Editing an antibody Fv against a DUF952 domain-containing protein

The target is a DUF952 domain-containing protein from Alphaproteobacteria: MRTIYKICDAAAWRDAERAAVYRGSADDARDGFIHFSTAPQLAGTLARHYAGKADLKLIAVDAAALGDRLRWEPSRGGELFPHLYGELPISAVTGVHDLATRPDGSHLVPELAP

The starting Fv, with heavy (HC) and light (LC) chains each numbered sequentially: VH: QVQLVQSGAEVKKPGASVKVSCKASGYTPSIYLMHWVRQAPGQGLEYMGWIILTSGFSNYAQKFQGRVTMTRDTSISTVYMEVRRLRSDDTAVYYCATNLFYRGVWGQGTLVTVSS VL: DIVMTQSPSSLSASVGDRVTITCRASQNVYNFLHWYQHEPGKAPKLLIYAANKLGGGVTSRFSGSGSGTDFTLTISTLQPEDFATYYCLQLLYLPGTFGGGTKVDIK

Predicted starting complex, target first:
Amino acid sequence: MRTIYKICDAAAWRDAERAAVYRGSADDARDGFIHFSTAPQLAGTLARHYAGKADLKLIAVDAAALGDRLRWEPSRGGELFPHLYGELPISAVTGVHDLATRPDGSHLVPELAP
Amino acid sequence: QVQLVQSGAEVKKPGASVKVSCKASGYTPSIYLMHWVRQAPGQGLEYMGWIILTSGFSNYAQKFQGRVTMTRDTSISTVYMEVRRLRSDDTAVYYCATNLFYRGVWGQGTLVTVSS
Amino acid sequence: DIVMTQSPSSLSASVGDRVTITCRASQNVYNFLHWYQHEPGKAPKLLIYAANKLGGGVTSRFSGSGSGTDFTLTISTLQPEDFATYYCLQLLYLPGTFGGGTKVDIK
Repeated sequence: MRTIYKICDAAAWRDAERAAVYRGSADDARDGFIHFSTAPQLAGTLARHYAGKADLKLIAVDAAALGDRLRWEPSRGGELFPHLYGELPISAVTGVHDLATRPDGSHLVPELAP
Repeated sequence: QVQLVQSGAEVKKPGASVKVSCKASGYTPSIYLMHWVRQAPGQGLEYMGWIILTSGFSNYAQKFQGRVTMTRDTSISTVYMEVRRLRSDDTAVYYCATNLFYRGVWGQGTLVTVSS
Repeated sequence: DIVMTQSPSSLSASVGDRVTITCRASQNVYNFLHWYQHEPGKAPKLLIYAANKLGGGVTSRFSGSGSGTDFTLTISTLQPEDFATYYCLQLLYLPGTFGGGTKVDIK
């Protein structure tokens, strides 16, 4: 059983809590699925797509809760990433963490379960 | 291993209120969301509502809107569920649960009896 | 509100029987459908999550199928410990909704 992670604007996550569902970012909507990362993939995702961005949340999800709509598909570089085809119900969320930003714009990733 | 320990059984009169506590104890995973479910005697399971521990956001099934309030005290890892203006058909066992699917933990249940 | 309609409401069966219980959602819940077993005096027990995945420690006699609006729980070979009440639960949107239950009694 593996925890997967979504990086999300804090404001978007507050909206998701009120709605009881997260529908994805604008990029997720364009691509047709919600992008997730495993713990080892987070540093690369943050550096490539979120450098210098503040007010981020890290959303922990149990991959088992997502069933067959979670697919592991190749992305840039050929590595498999978890993609959720559909909405993320908040009932599948196991934790929410703040992502603090260092002065150089990089992020402090909290200690995560493998 | 997380355990959810609920407050003890209560006997109430119609029109009163009851507040049931649910405390997380044992080795600590983070708990994000707590659900409440009840079962009246001879009846099925009934979903009541949820609360998010970190933000305090909560909502309830339509049947319970206006009569149920859920709160939390994160300093003691405890969630509270209050039912106001009790009726005899509120007699039930009330459960808290960390989630309602894989690896969920349920409280032991709290019997609330409403009788005149 | 999402309504979950479960059938049958009760059935009588013998040890060794194959039992099938159905659940219909009033709107698409994708695979966010779970099955519970419940005995009076005990907390509910998860059997199947995400439509077709076995819960931890659950015997493979139980299986789930379906997606969208129509779901089935199957007990392949009924055992004495399986006489209980079974509930479906949707969790796509909160508040969640239980079906009305199916009581499985000894024949």

Nothing here is measured; every structure and outcome is a prediction.

With LC Y30A and LC N31R, the predicted interaction is essentially undisturbed, so the starting design remains the reference, the best so far and the basis for each new variant. Alanine still lies against target R69. Arginine turns a glancing contact with target D68 into a salt bridge, without net benefit.

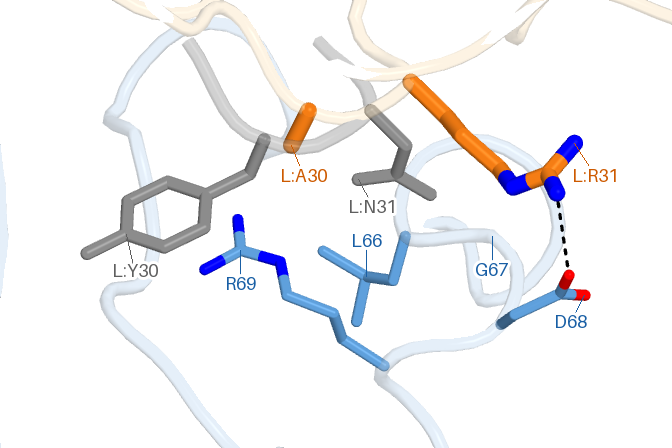
LC N31R and LC Y30A near target D68 and R69, with old side chains gray, new ones orange and target residues blue. Here and below, any dashes link polar atoms that lie close in one sampled model; the description keeps to bonds found in a majority of the models.

The HC Y32L, LC L94S variant is predicted to bind far more weakly than the reference. The tyrosine hydrogen-bonds to target W13 and E17 and rests on target V93 and V96, while LC L94 covers target A20 and I90. Without them the binder cannot be placed reliably, and either edit could be responsible.

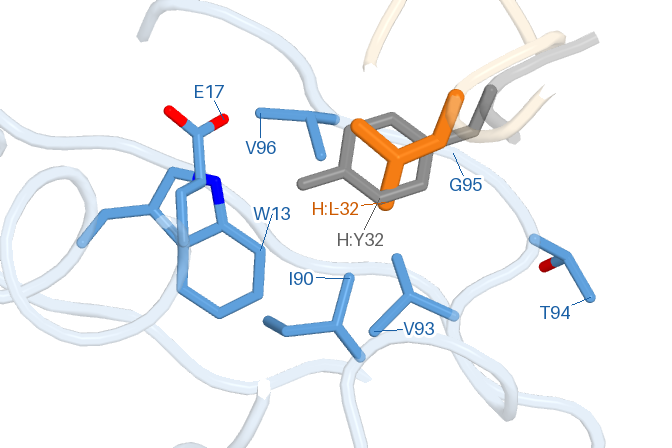
HC Y32L near target W13, E17, V93 and V96.

The HC T54N, HC F101Y variant, modelled with the target, is seemingly a stronger binder and becomes the reference. HC position 54 gives up only a faint touch on target E17. The new tyrosine keeps phenylalanine's contact with target A65 and trades packing against target A92 for a hydrogen bond to the target S91 backbone, a plausible source of the gain.

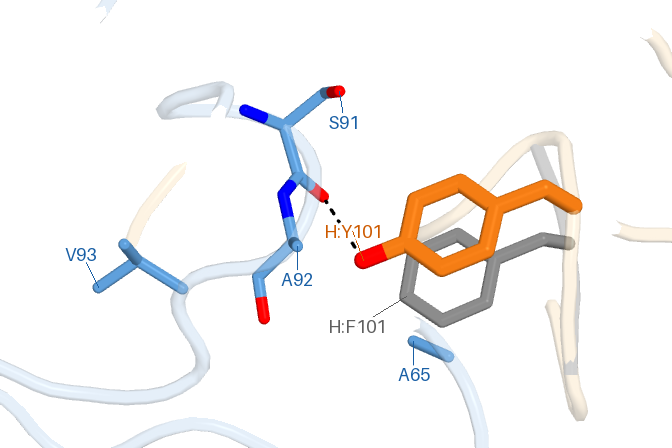
HC F101Y near target A65, S91 and A92.

Due to HC Y32L, HC F57Y, HC Y102M and LC F32R, the predicted interaction is severely undermined. Again no reliable placement emerges. HC Y32L is common to both such cases, which makes it a suspect, but this variant also replaces the LC F32 ring, which lies on target R69 and P89, with a positive charge that the target arginine could repel.

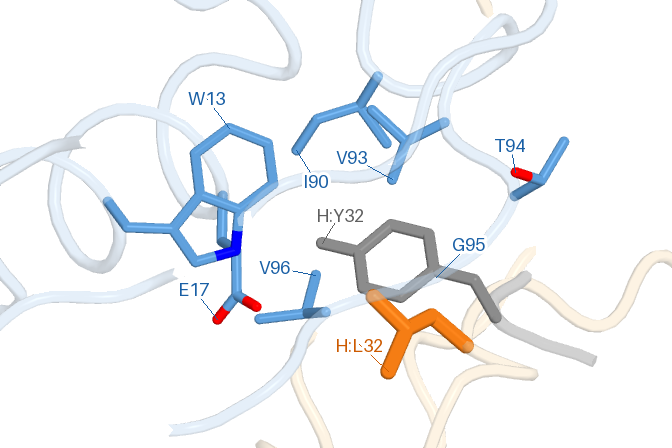
HC Y32L among target W13, E17, T94 and V96.

The variant with HC S30P, HC L33N, HC F57R and HC Y101G is a weaker predicted binder than the reference. Glycine loses the tyrosine's hold on target A65 and S91, asparagine only grazes target I90 where leucine sat snugly, and arginine brings a like charge close to target R18. Any of these could contribute.

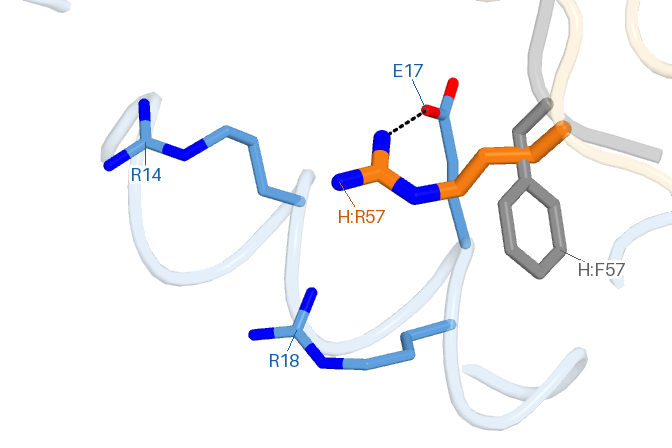
HC F57R near target R14, E17 and R18.

The variant with HC L33V, HC Y101K, LC Y49F and LC Y93L, once modelled, appears a far weaker binder. Lysine keeps the hydrogen bond to the target S91 backbone but not the ring's packing against target A65, and the shorter valine no longer reaches target I90. Light-chain contacts with target P89 and I90 also go, suggesting that the bond cannot make up for lost nonpolar packing.

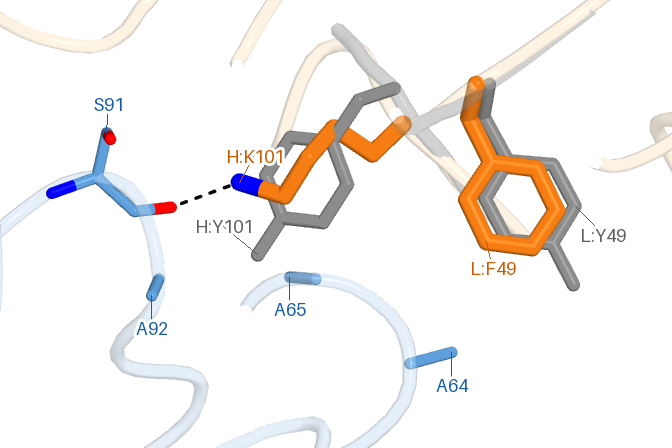
HC Y101K and LC Y49F near target A64, A65 and S91, with the old binder overlaid on the new pose.

With HC L33H, HC F57L, LC Y30T and LC Y49F, the computed interaction is about as strong as before. Histidine exchanges leucine's contact with target I90 for packing and a backbone hydrogen bond at target S91, which may compensate. HC L57 covers target E17 and R18 as phenylalanine did, so a ring seems optional there.

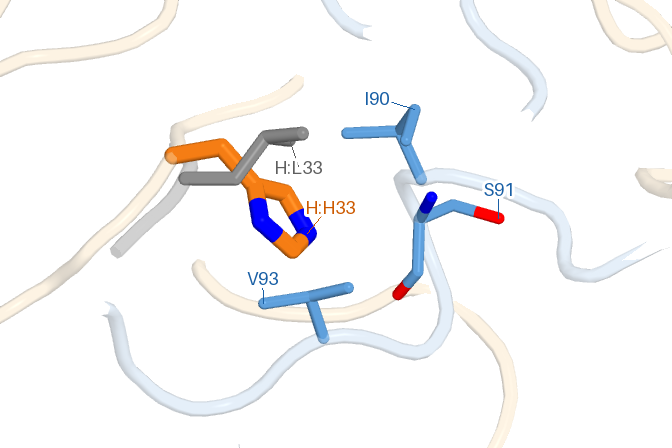
HC L33H near target I90, S91 and V93.

The HC S30R, HC Y102R variant is much the same as the reference in predicted binding. HC R30 only skims the target, as serine did. HC R102 forms a salt bridge with target D62, which tyrosine hardly reached, and leans on target M1. Once more, an added charge pair brings no evident gain.

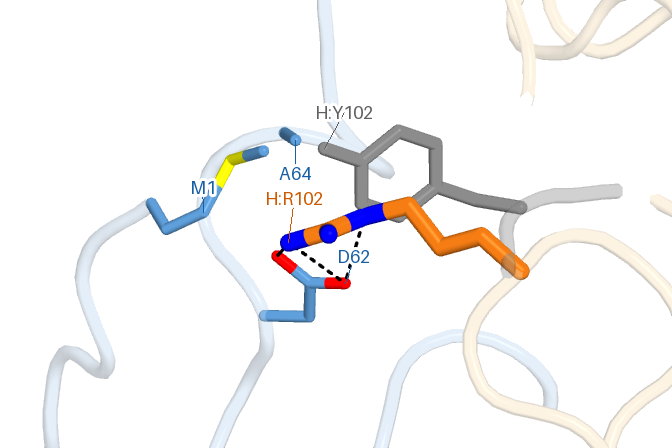
HC Y102R near target M1, D62 and A64.

The variant with HC S30F, LC Y49T, LC N52H and LC Y93F, modelled in the complex, is seemingly no different as a binder. HC F30 reaches target A113 and LC H52 hydrogen-bonds to target D68. All the replaced residues had little or no contact in the reference, which may explain the tolerance.

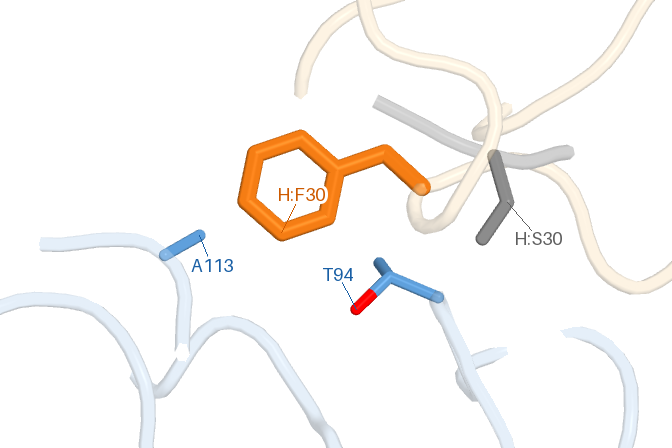
HC S30F near target T94 and A113.

HC I52T and LC N52V leave the predicted interaction largely undisturbed. Threonine, branched like isoleucine, still sits against target E17, and LC position 52 makes no lasting contact before or after.

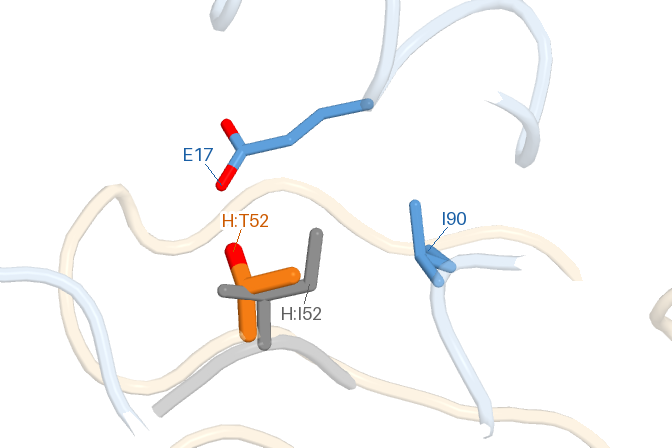
HC I52T near target E17 and I90.

The LC L91F, LC Y93K variant is expected to bind more weakly than the reference. LC position 91 keeps its backbone hydrogen bond to target S91 and now also presses on that residue, while lysine loses only a faint touch on target E87. However, LC L92 and LC L94 come off target P89 and I90, so the bulkier ring may unsettle this loop.

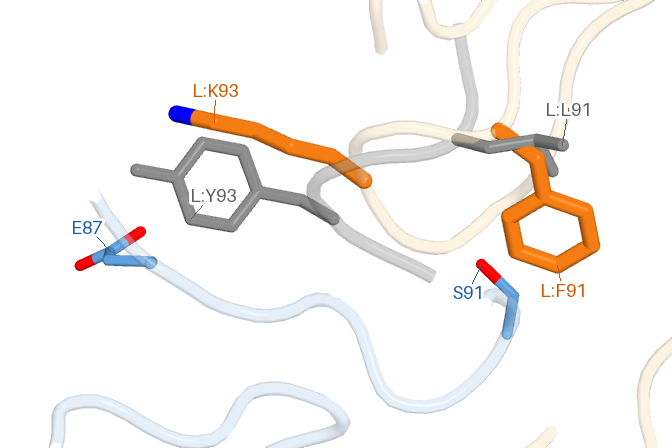
LC L91F and LC Y93K near target E87 and S91.

The HC R103V, LC K53L variant, as modelled, seems to bind about as well as the reference. Valine gives up arginine's contact with target M1, and leucine finds target A64 where lysine had no stable partner. The binder shifts, with gains and losses that apparently balance.

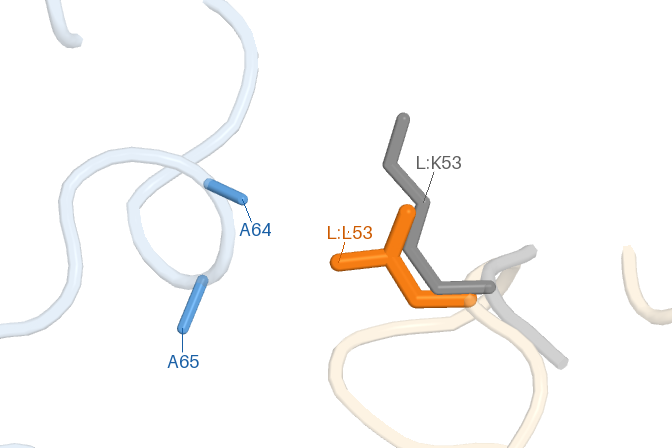
LC K53L near target A64 and A65, with the old binder overlaid on the new pose.

Due to LC F32A and LC L91R, the predicted interaction is greatly weakened. Alanine cannot span target R69 and P89 as the ring did. Arginine hydrogen-bonds to the target S91 backbone, but its loop neighbours lose target P89 and I90, as they did with LC L91F. Both the missing ring and crowding at LC position 91 are plausible causes.

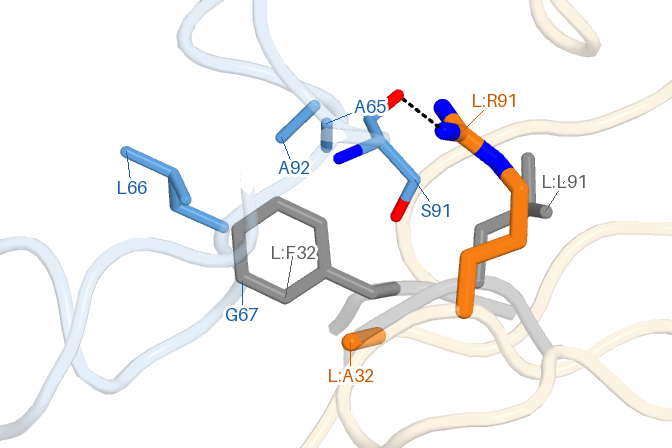
LC F32A and LC L91R near target L66, G67 and S91, with the old binder overlaid on the new pose.

The HC I52V, LC L92M variant is a stronger predicted binder than the reference, and both edits are carried forward. Valine retains the contact with target E17, while the longer, flexible methionine keeps target P89 and extends to target E87. HC Y32 also settles against target W13 and E17, and HC L33 against target S91. The fit seems closer, though neither edit can be credited alone.

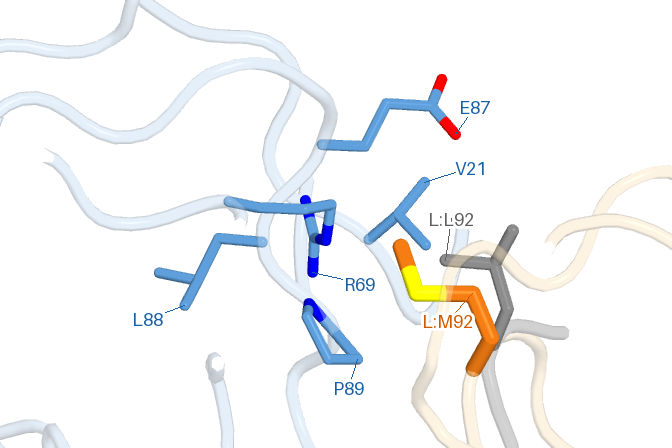
LC L92M near target E87, L88 and P89.

The variant with HC S30G, HC Y32W, LC Y30W and LC K53R, modelled with the target, appears to bind much like the new reference. HC W32 lacks tyrosine's hydrogen bonds but still covers target W13, E17, V93 and V96. This suggests that a large aromatic surface matters more here than the hydroxyl.

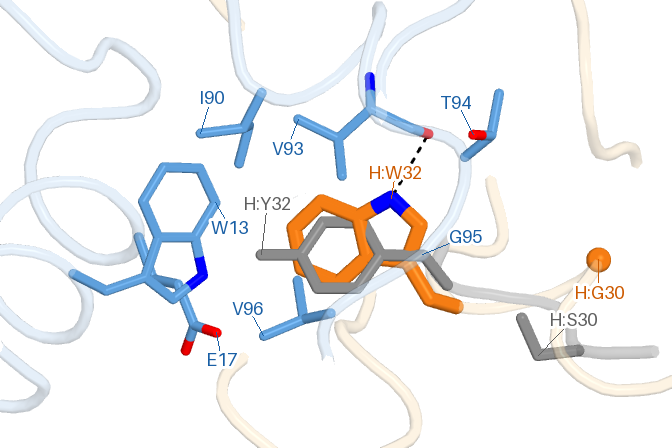
HC Y32W and HC S30G near target W13, E17, T94 and V96.

With HC Y32R and HC L33P, the computed interaction is badly undermined. Arginine hydrogen-bonds to the target V93 backbone but reproduces none of the ring's packing, and HC V52 and HC S55 lose target E17. Proline still touches target I90, though it may also distort the loop.

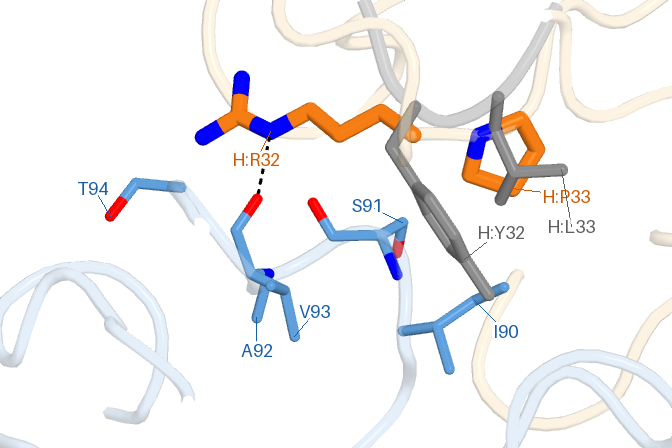
HC Y32R and HC L33P near target I90, S91 and V93, with the old binder overlaid on the new pose.

The HC F57Y, LC Y93F variant is about level with the reference in predicted binding. Either ring at HC position 57 lies on target E17 and R18. LC F93 loses tyrosine's hydrogen bond to target E87 and its contact with target V21, so these appear dispensable.

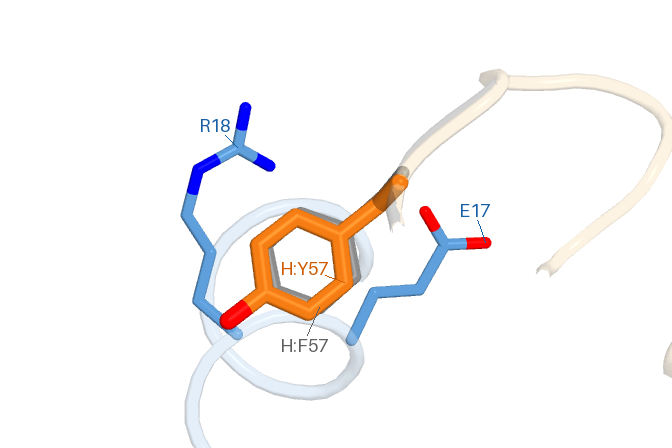
HC F57Y near target E17 and R18.

The variant with HC S30T, HC N99L, HC L100G and LC Y30D, modelled in the complex, is seemingly a stronger binder and becomes the reference. Aspartate keeps tyrosine's contact with target R69 and adds a salt bridge. The new heavy-chain residues scarcely meet the target, and HC T30 loses serine's bond to the target T94 backbone. Yet HC Y101 moves from target A65 onto target V93 and T94, hydrogen-bonding to the V93 backbone, perhaps because the adjacent glycine frees the loop. The contributions cannot be separated.

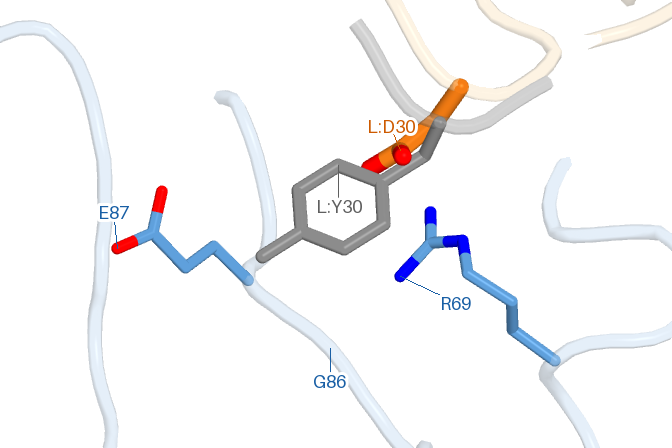
LC Y30D near target R69, G86 and E87.

This variant is the best overall and is predicted to bind far better than the start. It carries HC S30T, I52V, T54N, N99L, L100G and F101Y, with LC Y30D and L92M: VH: QVQLVQSGAEVKKPGASVKVSCKASGYTPTIYLMHWVRQAPGQGLEYMGWIVLNSGFSNYAQKFQGRVTMTRDTSISTVYMEVRRLRSDDTAVYYCATLGYYRGVWGQGTLVTVSS VL: DIVMTQSPSSLSASVGDRVTITCRASQNVDNFLHWYQHEPGKAPKLLIYAANKLGGGVTSRFSGSGSGTDFTLTISTLQPEDFATYYCLQLMYLPGTFGGGTKVDIK

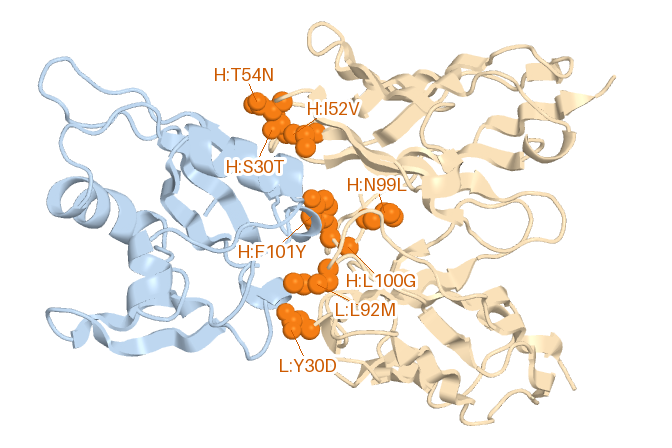
The final complex, with the target pale blue, the binder pale orange and side chains that differ from the start as orange spheres.

The predictions favor a binder built around aromatic packing: tyrosine or tryptophan at HC position 32 against target W13, V93 and V96, phenylalanine at LC position 32 over target R69 and P89, and tyrosine at HC position 101, which both packs and hydrogen-bonds to the target backbone. Along target P89 to S91, they favor medium-sized nonpolar side chains, namely HC L33, LC L91, LC M92 and LC L94, although histidine is tolerated at HC position 33. Target E17 is well served by HC V52 and HC S55, and an aspartate at LC position 30 suits target R69, though that position accepts many residues.

Because the edits come in groups, these preferences are inferences. The predictions argue against removing the central rings, enlarging LC L91, or putting positive charge beside target R18 or R69, and they show little reward for extra salt bridges to target D62 or D68.